# Shaping a minibinder against competence protein TfoX

The target is competence protein TfoX from Burkholderiales, possibly a single domain of it.

Target sequence: MPIRRPPKPSTTPRPAGEPALAVLPGLGPRSQAMLAAAGIPDLATLRRLGAVVAYARVKRNDPRASLNLLWGIEAALTGLPWQTVAREHRTSLLLALDALEDPKSPRQ

Starting binder sequence: SIADIVAAIVYSGKSKKEIYKELIKLSKSLKTIKELKEMSLGLAEIHSKGDPNVLSFVKNRLKLLKTPDQIRNLIKKQVKYLVEQLQ

Computed backbone of the complex, before any changes:
Amino acid sequence: MPIRRPPKPSTTPRPAGEPALAVLPGLGPRSQAMLAAAGIPDLATLRRLGAVVAYARVKRNDPRASLNLLWGIEAALTGLPWQTVAREHRTSLLLALDALEDPKSPRQ
Amino acid sequence: SIADIVAAIVYSGKSKKEIYKELIKLSKSLKTIKELKEMSLGLAEIHSKGDPNVLSFVKNRLKLLKTPDQIRNLIKKQVKYLVEQLQ
Repeated sequence: MPIRRPPKPSTTPRPAGEPALAVLPGLGPRSQAMLAAAGIPDLATLRRLGAVVAYARVKRNDPRASLNLLWGIEAALTGLPWQTVAREHRTSLLLALDALEDPKSPRQ
Repeated sequence: SIADIVAAIVYSGKSKKEIYKELIKLSKSLKTIKELKEMSLGLAEIHSKGDPNVLSFVKNRLKLLKTPDQIRNLIKKQVKYLVEQLQ
């Protein structure tokens, strides 16, 4: 007599947590590795820090990081093309980075 | 107004070096926090035509700055980035 397997189609336990950085458009494997090496391994951490703080951490850890990474992170967080970010977010991002890195200015 | 003076310098048709020099000279001639905030906001209004987040950033940043020199330091960065975009 064959034993019927219990039918247990699992309908939808939800996976936990935020998606990994790999699912974000505009963040290639090198950018994801640089973020992870700076202690930013997932989207929840990246969203909490924002592009400016995240870039500053990566730059401190890896001086070869370029502003292309800053544009890429902002693009990933906003859903904008990186070219739009580099054109239309450039000054606001650079002013925020300057404020973060200036020891004589108050932080937010 | 100080914002009108800023706009006149930015749109003067002078070279980047002359515009930079005149804006820096203006920032040094203004002595009060109120005047320096007006200059910073005037620069931010112009800049926000190309980068709309500049005005909101500058408004929030100016709430935190307490001395004329802190505001002049912000203005110097604003002038640098604005002049780089003119040509």

All structures and binding effects here are model predictions, and experiments might show something different.

## 1. K77→Y

The binder's K77, in helix 5, rests against the target's D98. With K77→Y in place, the target is predicted to be engaged far less well than by the starting design, which is kept.

Tyrosine still touches D98, but it has no positive charge to complement the carboxylate. Farther away, the binder's D51 loses its hydrogen bonds to the target's S92, although it gains one to T91. The missing charge and this disturbance may both contribute.

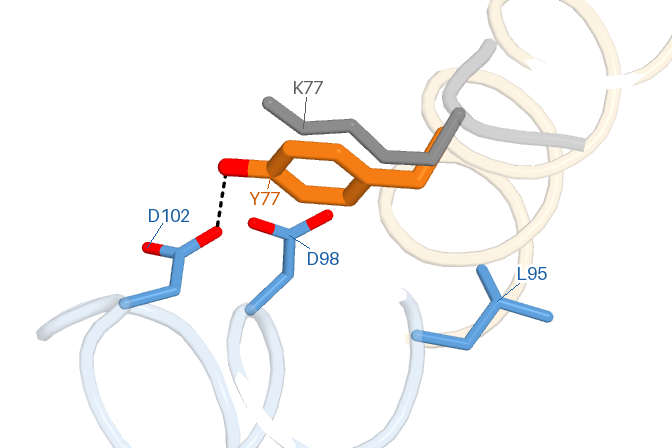
K77→Y beside the target's L95, D98 and D102, with the old side chain in gray, the new one in orange and target residues in blue. Throughout, dashed lines are the polar contacts of just the one model drawn; some don't hold up in repeat predictions, and the text doesn't count them.

## 2. G50→K

G50, in the binder's helix 3, only grazes the target's R87 and E88. After G50→K, the binder is predicted to bind more tightly, and this mutant becomes the best design so far.

Lysine makes hardly more contact than glycine, so the contacts do not explain the gain. Glycine leaves a backbone unusually flexible, and replacing it may steady the helix just before the binder's D51.

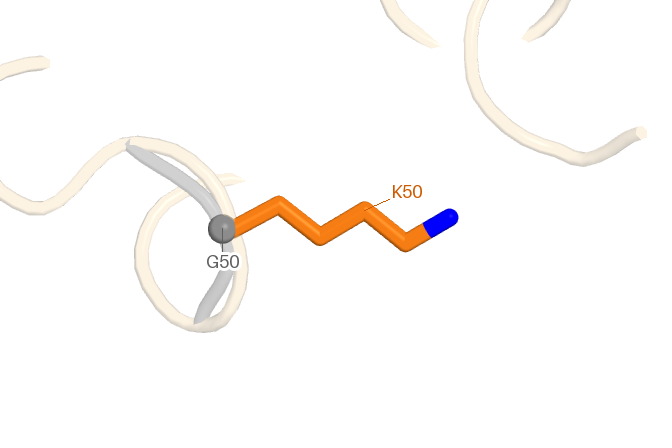
G50→K, with no target residue near enough to be drawn.

## 3. L65→Y

The binder's L65 lies in the loop after helix 4 and leans on the target's P106. Taken on its own, L65→Y appears neutral for predicted binding, and leucine stays.

Tyrosine meets the same proline and finds no new partner. An aliphatic chain and an aromatic ring can each cover proline's nonpolar surface, which probably makes them interchangeable here.

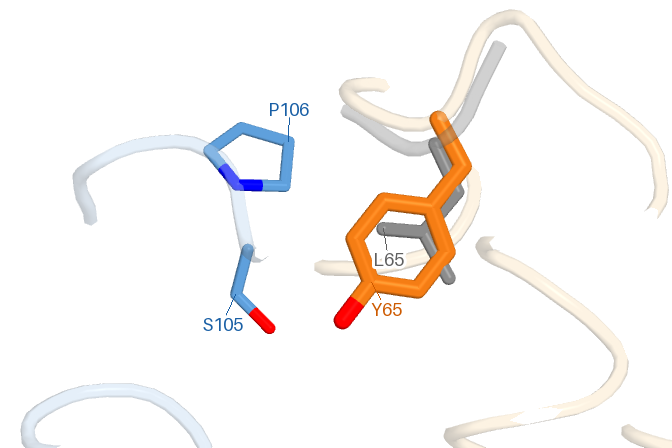
L65→Y near the target's S105 and P106.

## 4. Q70→R

Q70, in the binder's helix 5, lies just within reach of the target's K104 and P106. The computed effect of Q70→R on binding, judged against the best design so far, is neutral, so it is not adopted.

Arginine forms a hydrogen bond to the backbone of K104, while the binder's L64 loses contact with P106. A bond at this edge of the interface may be worth little, since water can satisfy the same groups.

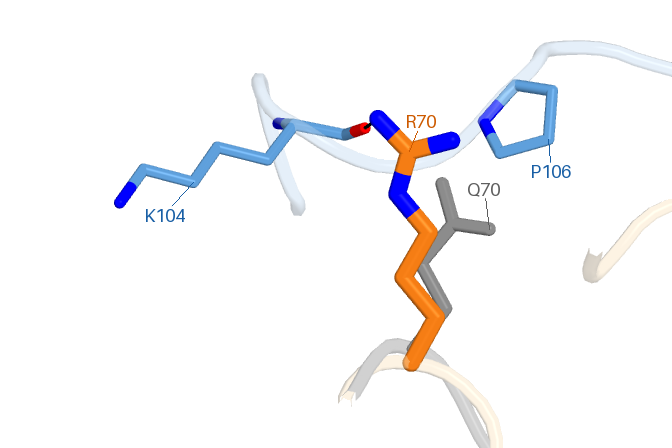
Q70→R near the target's K104 and P106.

## 5. Q70→E

The same binder glutamine, at the fringe of the target's K104 and P106, now gives way to an acid. With Q70→E in place, the target is predicted to be engaged about as well as by the best design so far, and Q70 remains.

Glutamate forms a salt bridge with K104. Other contacts shift too, and the binder's R61 loses its hydrogen bond to the target's S105. Since opposite charges give the same result, position 70 seems insensitive to charge.

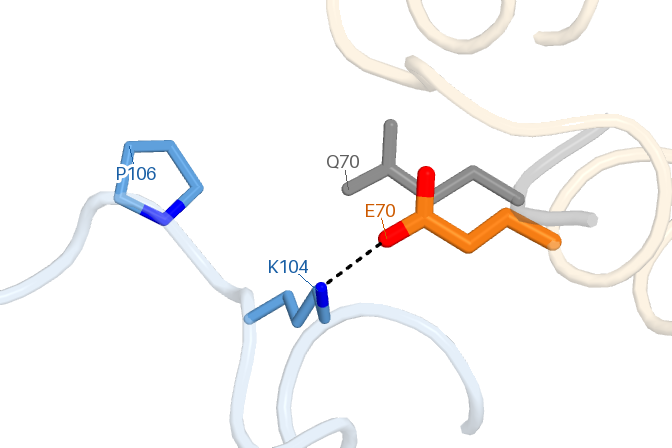
Q70→E near the target's K104 and P106.

## 6. L64→M

The binder's L64, in helix 4, sits against the target's P106 and Q108. After L64→M, the binder is expected to bind much as before, and the replacement is set aside.

Methionine keeps the same partners. It is more flexible than leucine but similar in size and also hydrophobic, so it probably covers this patch equally well.

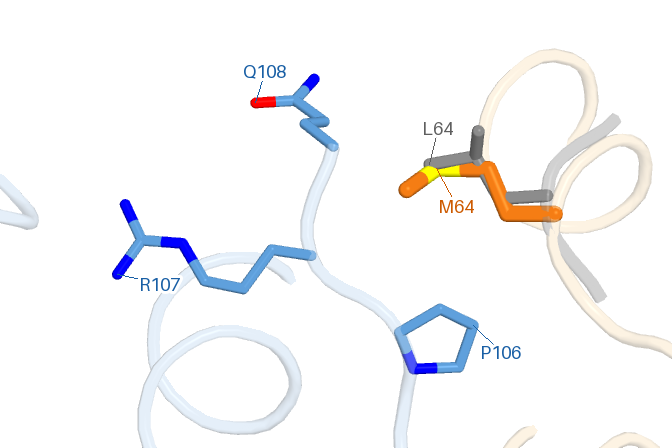
L64→M beside the target's P106, R107 and Q108.

## 7. N53→F

N53, early in the binder's helix 4, has only glancing contact with the target's H89 and S92. By itself, N53→F appears to disfavor binding in the model, so asparagine is retained.

The new ring settles against H89. The binder's D51, however, loses that histidine and its hydrogen bonds to the backbone of the target's R90 and S92, while gaining one to T91. Phenylalanine seems to win its contact at the expense of a more useful polar network.

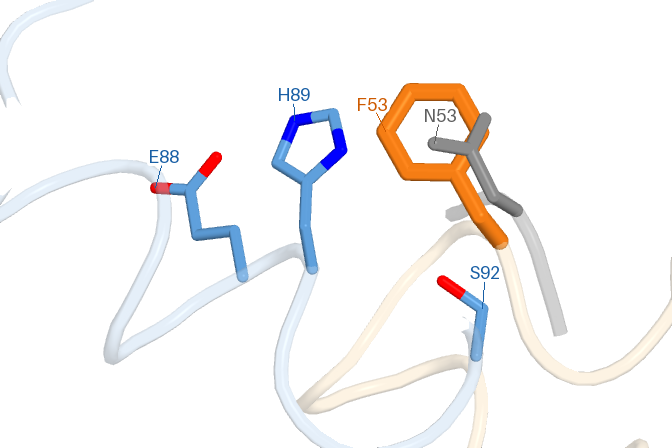
N53→F near the target's E88, H89 and S92.

## 8. V54→Y

The binder's V54, in helix 4, nestles against the target's T91 and S92. The predicted effect of V54→Y on binding, relative to the best design so far, is a large reduction, and the mutant is discarded.

The model cannot place this binder on the target with confidence, so no new contacts can be described. Valine is compact, and a plausible explanation is that tyrosine is too large for the space it fills.

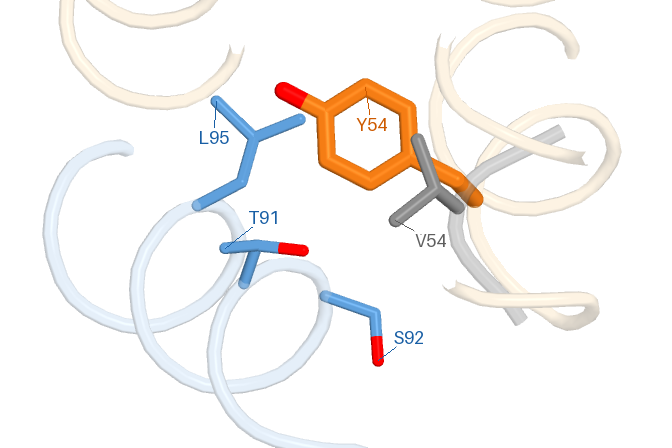
V54→Y with the target's T91, S92 and L95.

## 9. P52→Q

P52, in the binder's loop between helices 3 and 4, touches the target's E88. With P52→Q in place, the modelled engagement of the target matches that of the best design so far, which keeps its proline.

Glutamine scarcely reaches E88. Neither that contact nor proline's rigidity therefore seems essential to this loop.

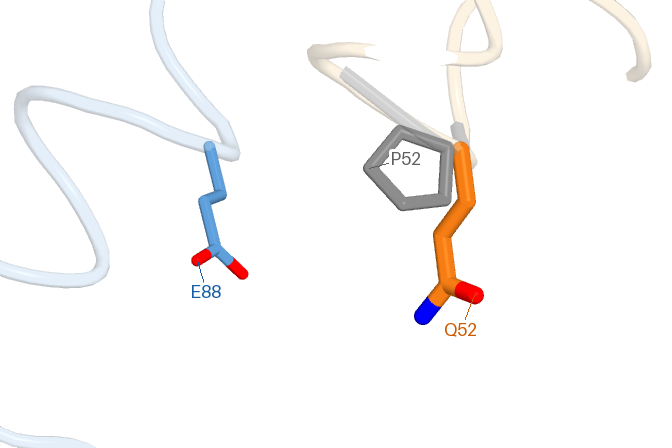
P52→Q near the target's E88.

## 10. H47→Q

The binder's H47, in helix 3, lies against the target's T91 and forms a hydrogen bond with it. After H47→Q, the binder is predicted to bind more tightly. This mutant, which also carries K50, becomes the best design so far.

Glutamine only brushes T91, and the surrounding contacts rearrange. The binder's Q85 gains a hydrogen bond to T91, and its Q70 gains one to the backbone of the target's K104. The binder's D51 settles against the target's S92 and releases the backbone of R90.

Removing the rigid ring may let the surfaces fit more comfortably. Similar shifts occur in neutral mutants, however, so they do not fully explain the gain.

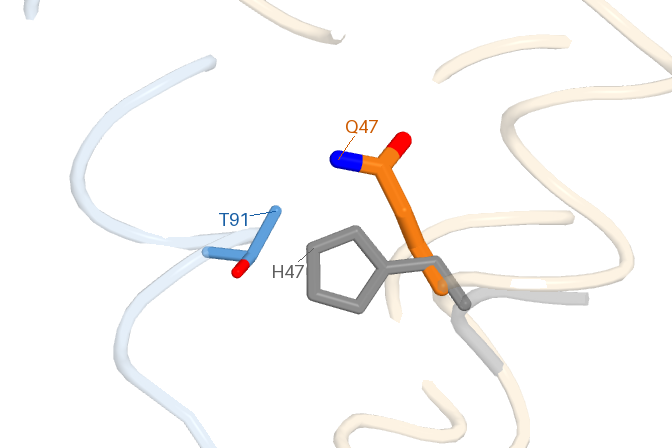
H47→Q beside the target's T91.

## 11. R61→Q

R61, in the binder's helix 4, lies along the target's A99 and forms hydrogen bonds with S105 and the backbone of P106. Taken alone, R61→Q appears to leave predicted binding about the same, and arginine is kept.

The shorter glutamine makes only faint contact with A99 and none of those bonds. The binder's L64 also lets go of P106, and its Q70 of the target's K104. These contacts with the target's terminal loop evidently add little in the model.

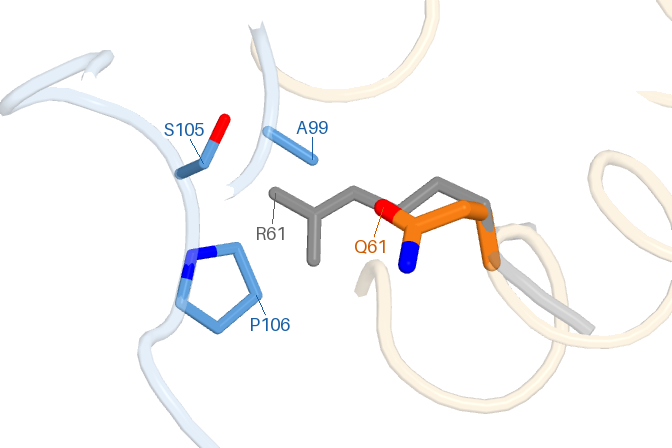
R61→Q near the target's A99, S105 and P106.

## 12. D51→Y

The binder's loop residue D51 touches the target's E88, H89 and S92. It forms hydrogen bonds with the backbone of T91 and S92 and with the S92 side chain. The computed effect of D51→Y, judged against the best design so far, is a large reduction in binding, so aspartate stays.

Tyrosine spreads across the target's R87, E88, R90 and T91 but makes none of those bonds, and the binder's Q85 loses its bond to T91. A small carboxylate is well suited to accepting hydrogen bonds from neighboring backbone NH groups. Nonpolar contact apparently cannot substitute for this.

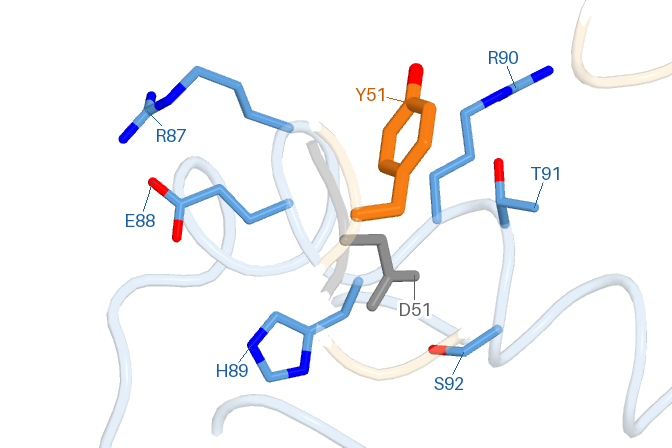
D51→Y beside the target's R87 through S92.

## 13. Q70→Y

In the best design so far, the binder's Q70 forms a hydrogen bond with the backbone of the target's K104. With Q70→Y in place, the target is predicted to be engaged about equally well, and the replacement is not carried forward.

Tyrosine keeps the bond and lays its ring against K104, S105 and P106, while the binder's L64 loses P106. Basic, acidic and aromatic side chains all fare alike at position 70, which suggests that it contributes little.

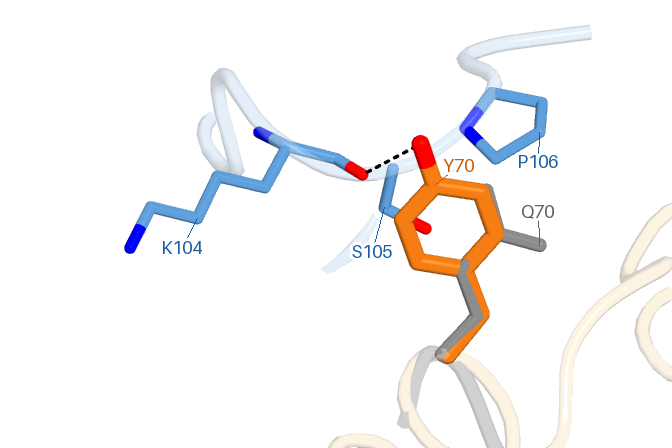
Q70→Y near the target's K104, S105 and P106.

## 14. D51→T

This mutant puts threonine in place of the binder's D51, which touches the target's E88 and H89 and forms hydrogen bonds with T91 and S92. After D51→T, the binder is expected to bind far more loosely, and D51 is retained.

Threonine touches E88 and T91 but loses the hydrogen bonds. Because this small residue shares tyrosine's outcome, bulk alone cannot explain both results. The site more likely needs the charge and geometry of a carboxylate, which a single hydroxyl cannot supply.

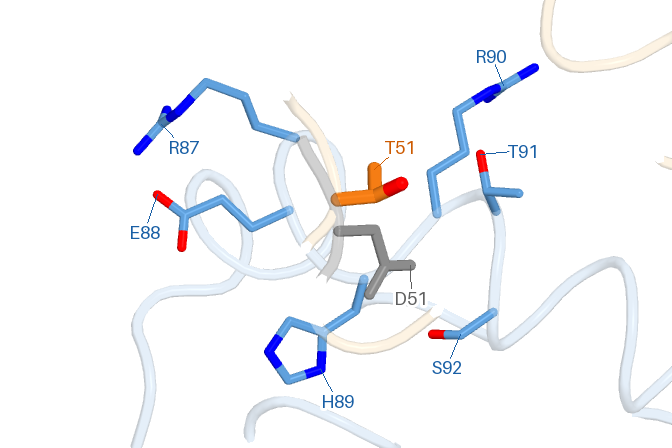
D51→T beside the target's R87 through S92.

## 15. R61→D

An acid now replaces the binder's R61, which contacts the target's A99, S105 and P106. On its own, R61→D appears to disfavor binding strongly in the prediction, and it is dropped.

The binder adopts a different pose, in which D61 touches the target's P81 and W82 and forms hydrogen bonds with the backbone of W82 and Q83. Glutamine is tolerated here, so losing arginine's bonds is unlikely to be the cause. Aspartate may be repelled by the target's D98 and D102 in the original pose, or it may weaken helix 4, since it is a poor helix former.

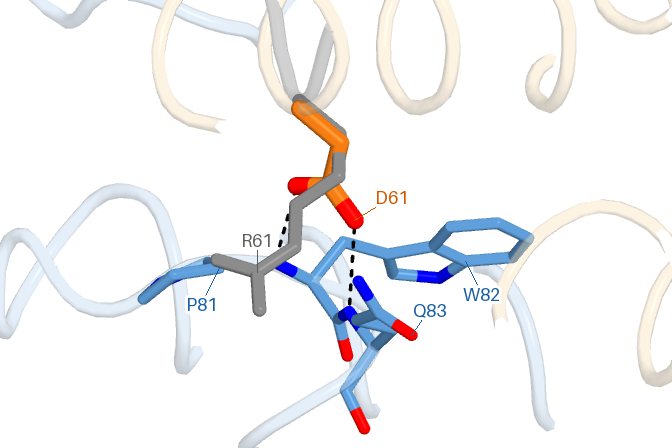
R61→D near the target's P81, W82 and Q83, with the old binder laid onto the new pose.

## 16. K50→E

The binder's K50, in helix 3, skims the target's R87 and E88. The modelled effect of K50→E on binding, compared with the best design so far, is neutral, and lysine remains.

Glutamate rests against R87 and forms a salt bridge with it, to no evident advantage. Lysine and glutamate both favor helices more than glycine does. Their similar results fit the idea that the earlier gain comes from the backbone rather than from charge.

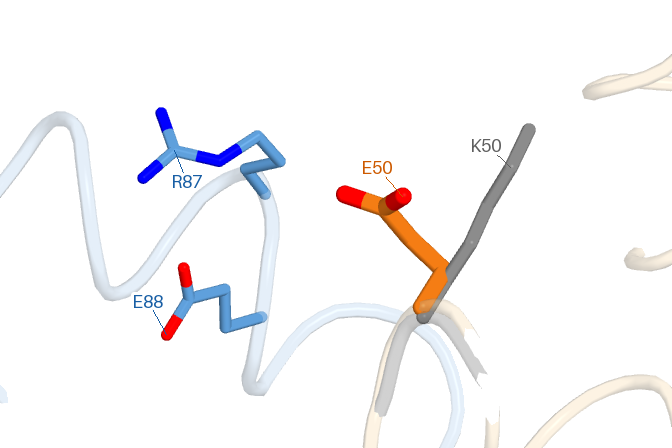
K50→E near the target's R87 and E88.

## 17. Q85→E

Q85, in the binder's helix 5, forms a hydrogen bond with the target's T91. With Q85→E in place, the target is predicted to be engaged as well as by the best design so far, which stays unchanged.

Glutamate gives up that bond for a salt bridge with the target's R90. One polar interaction replaces another, and the two are probably of similar value.

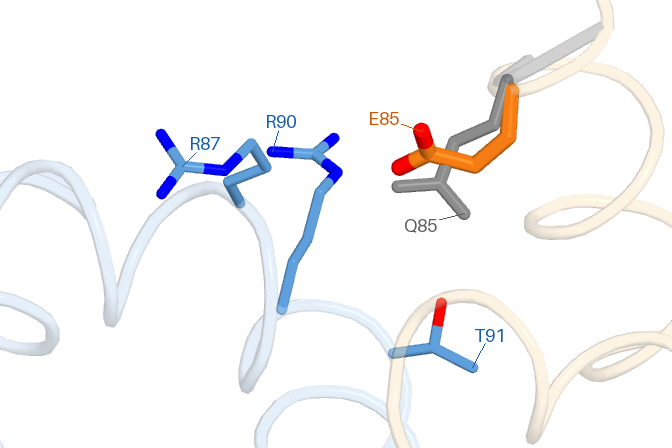
Q85→E near the target's R87, R90 and T91.

## The final design

The best design overall carries G50→K and H47→Q. It is predicted to bind far better than the starting design, and its interface is modelled with confidence.

Final binder sequence: SIADIVAAIVYSGKSKKEIYKELIKLSKSLKTIKELKEMSLGLAEIQSKKDPNVLSFVKNRLKLLKTPDQIRNLIKKQVKYLVEQLQ

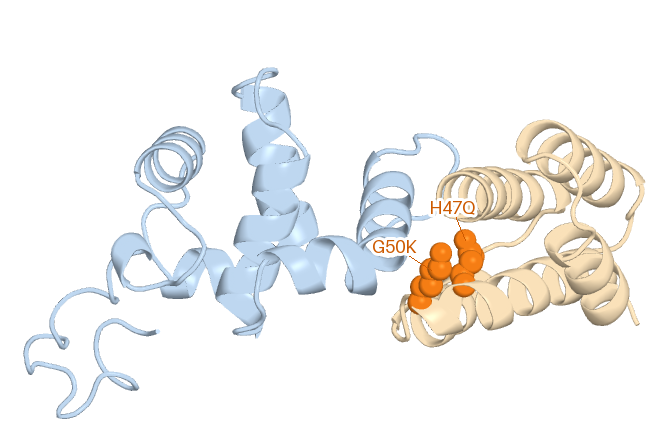
The final complex, with the target in pale blue, the binder in pale orange and the side chains that differ from the start as orange spheres.

## What this target wants from a binder

The predictions favor a binder anchored along the target's helical stretch from E88 to A99. They call for aspartate at binder position 51 to hydrogen bond with the target's T91 and S92, and a compact side chain such as valine at 54 to fit against the same residues. At 77 they favor lysine, which forms a salt bridge with the target's D98 in the final model.

The binder's F57, Q78 and Y81 cover the surface around the target's L95, with Y81 also bonding to D98, and the binder's E84 pairs with the target's R90. These positions are not varied, so their importance is untested.

Near the anchor, the predictions prefer glutamine to histidine at binder position 47, and lysine or glutamate to glycine at 50. Positions 52, 64, 65, 70 and 85 tolerate the replacements tried, and new salt bridges at the margins bring no predicted gain. The changes to avoid are aromatic rings at 51, 53, 54 and 77, threonine at 51, and aspartate at 61, where arginine or glutamine serves equally well.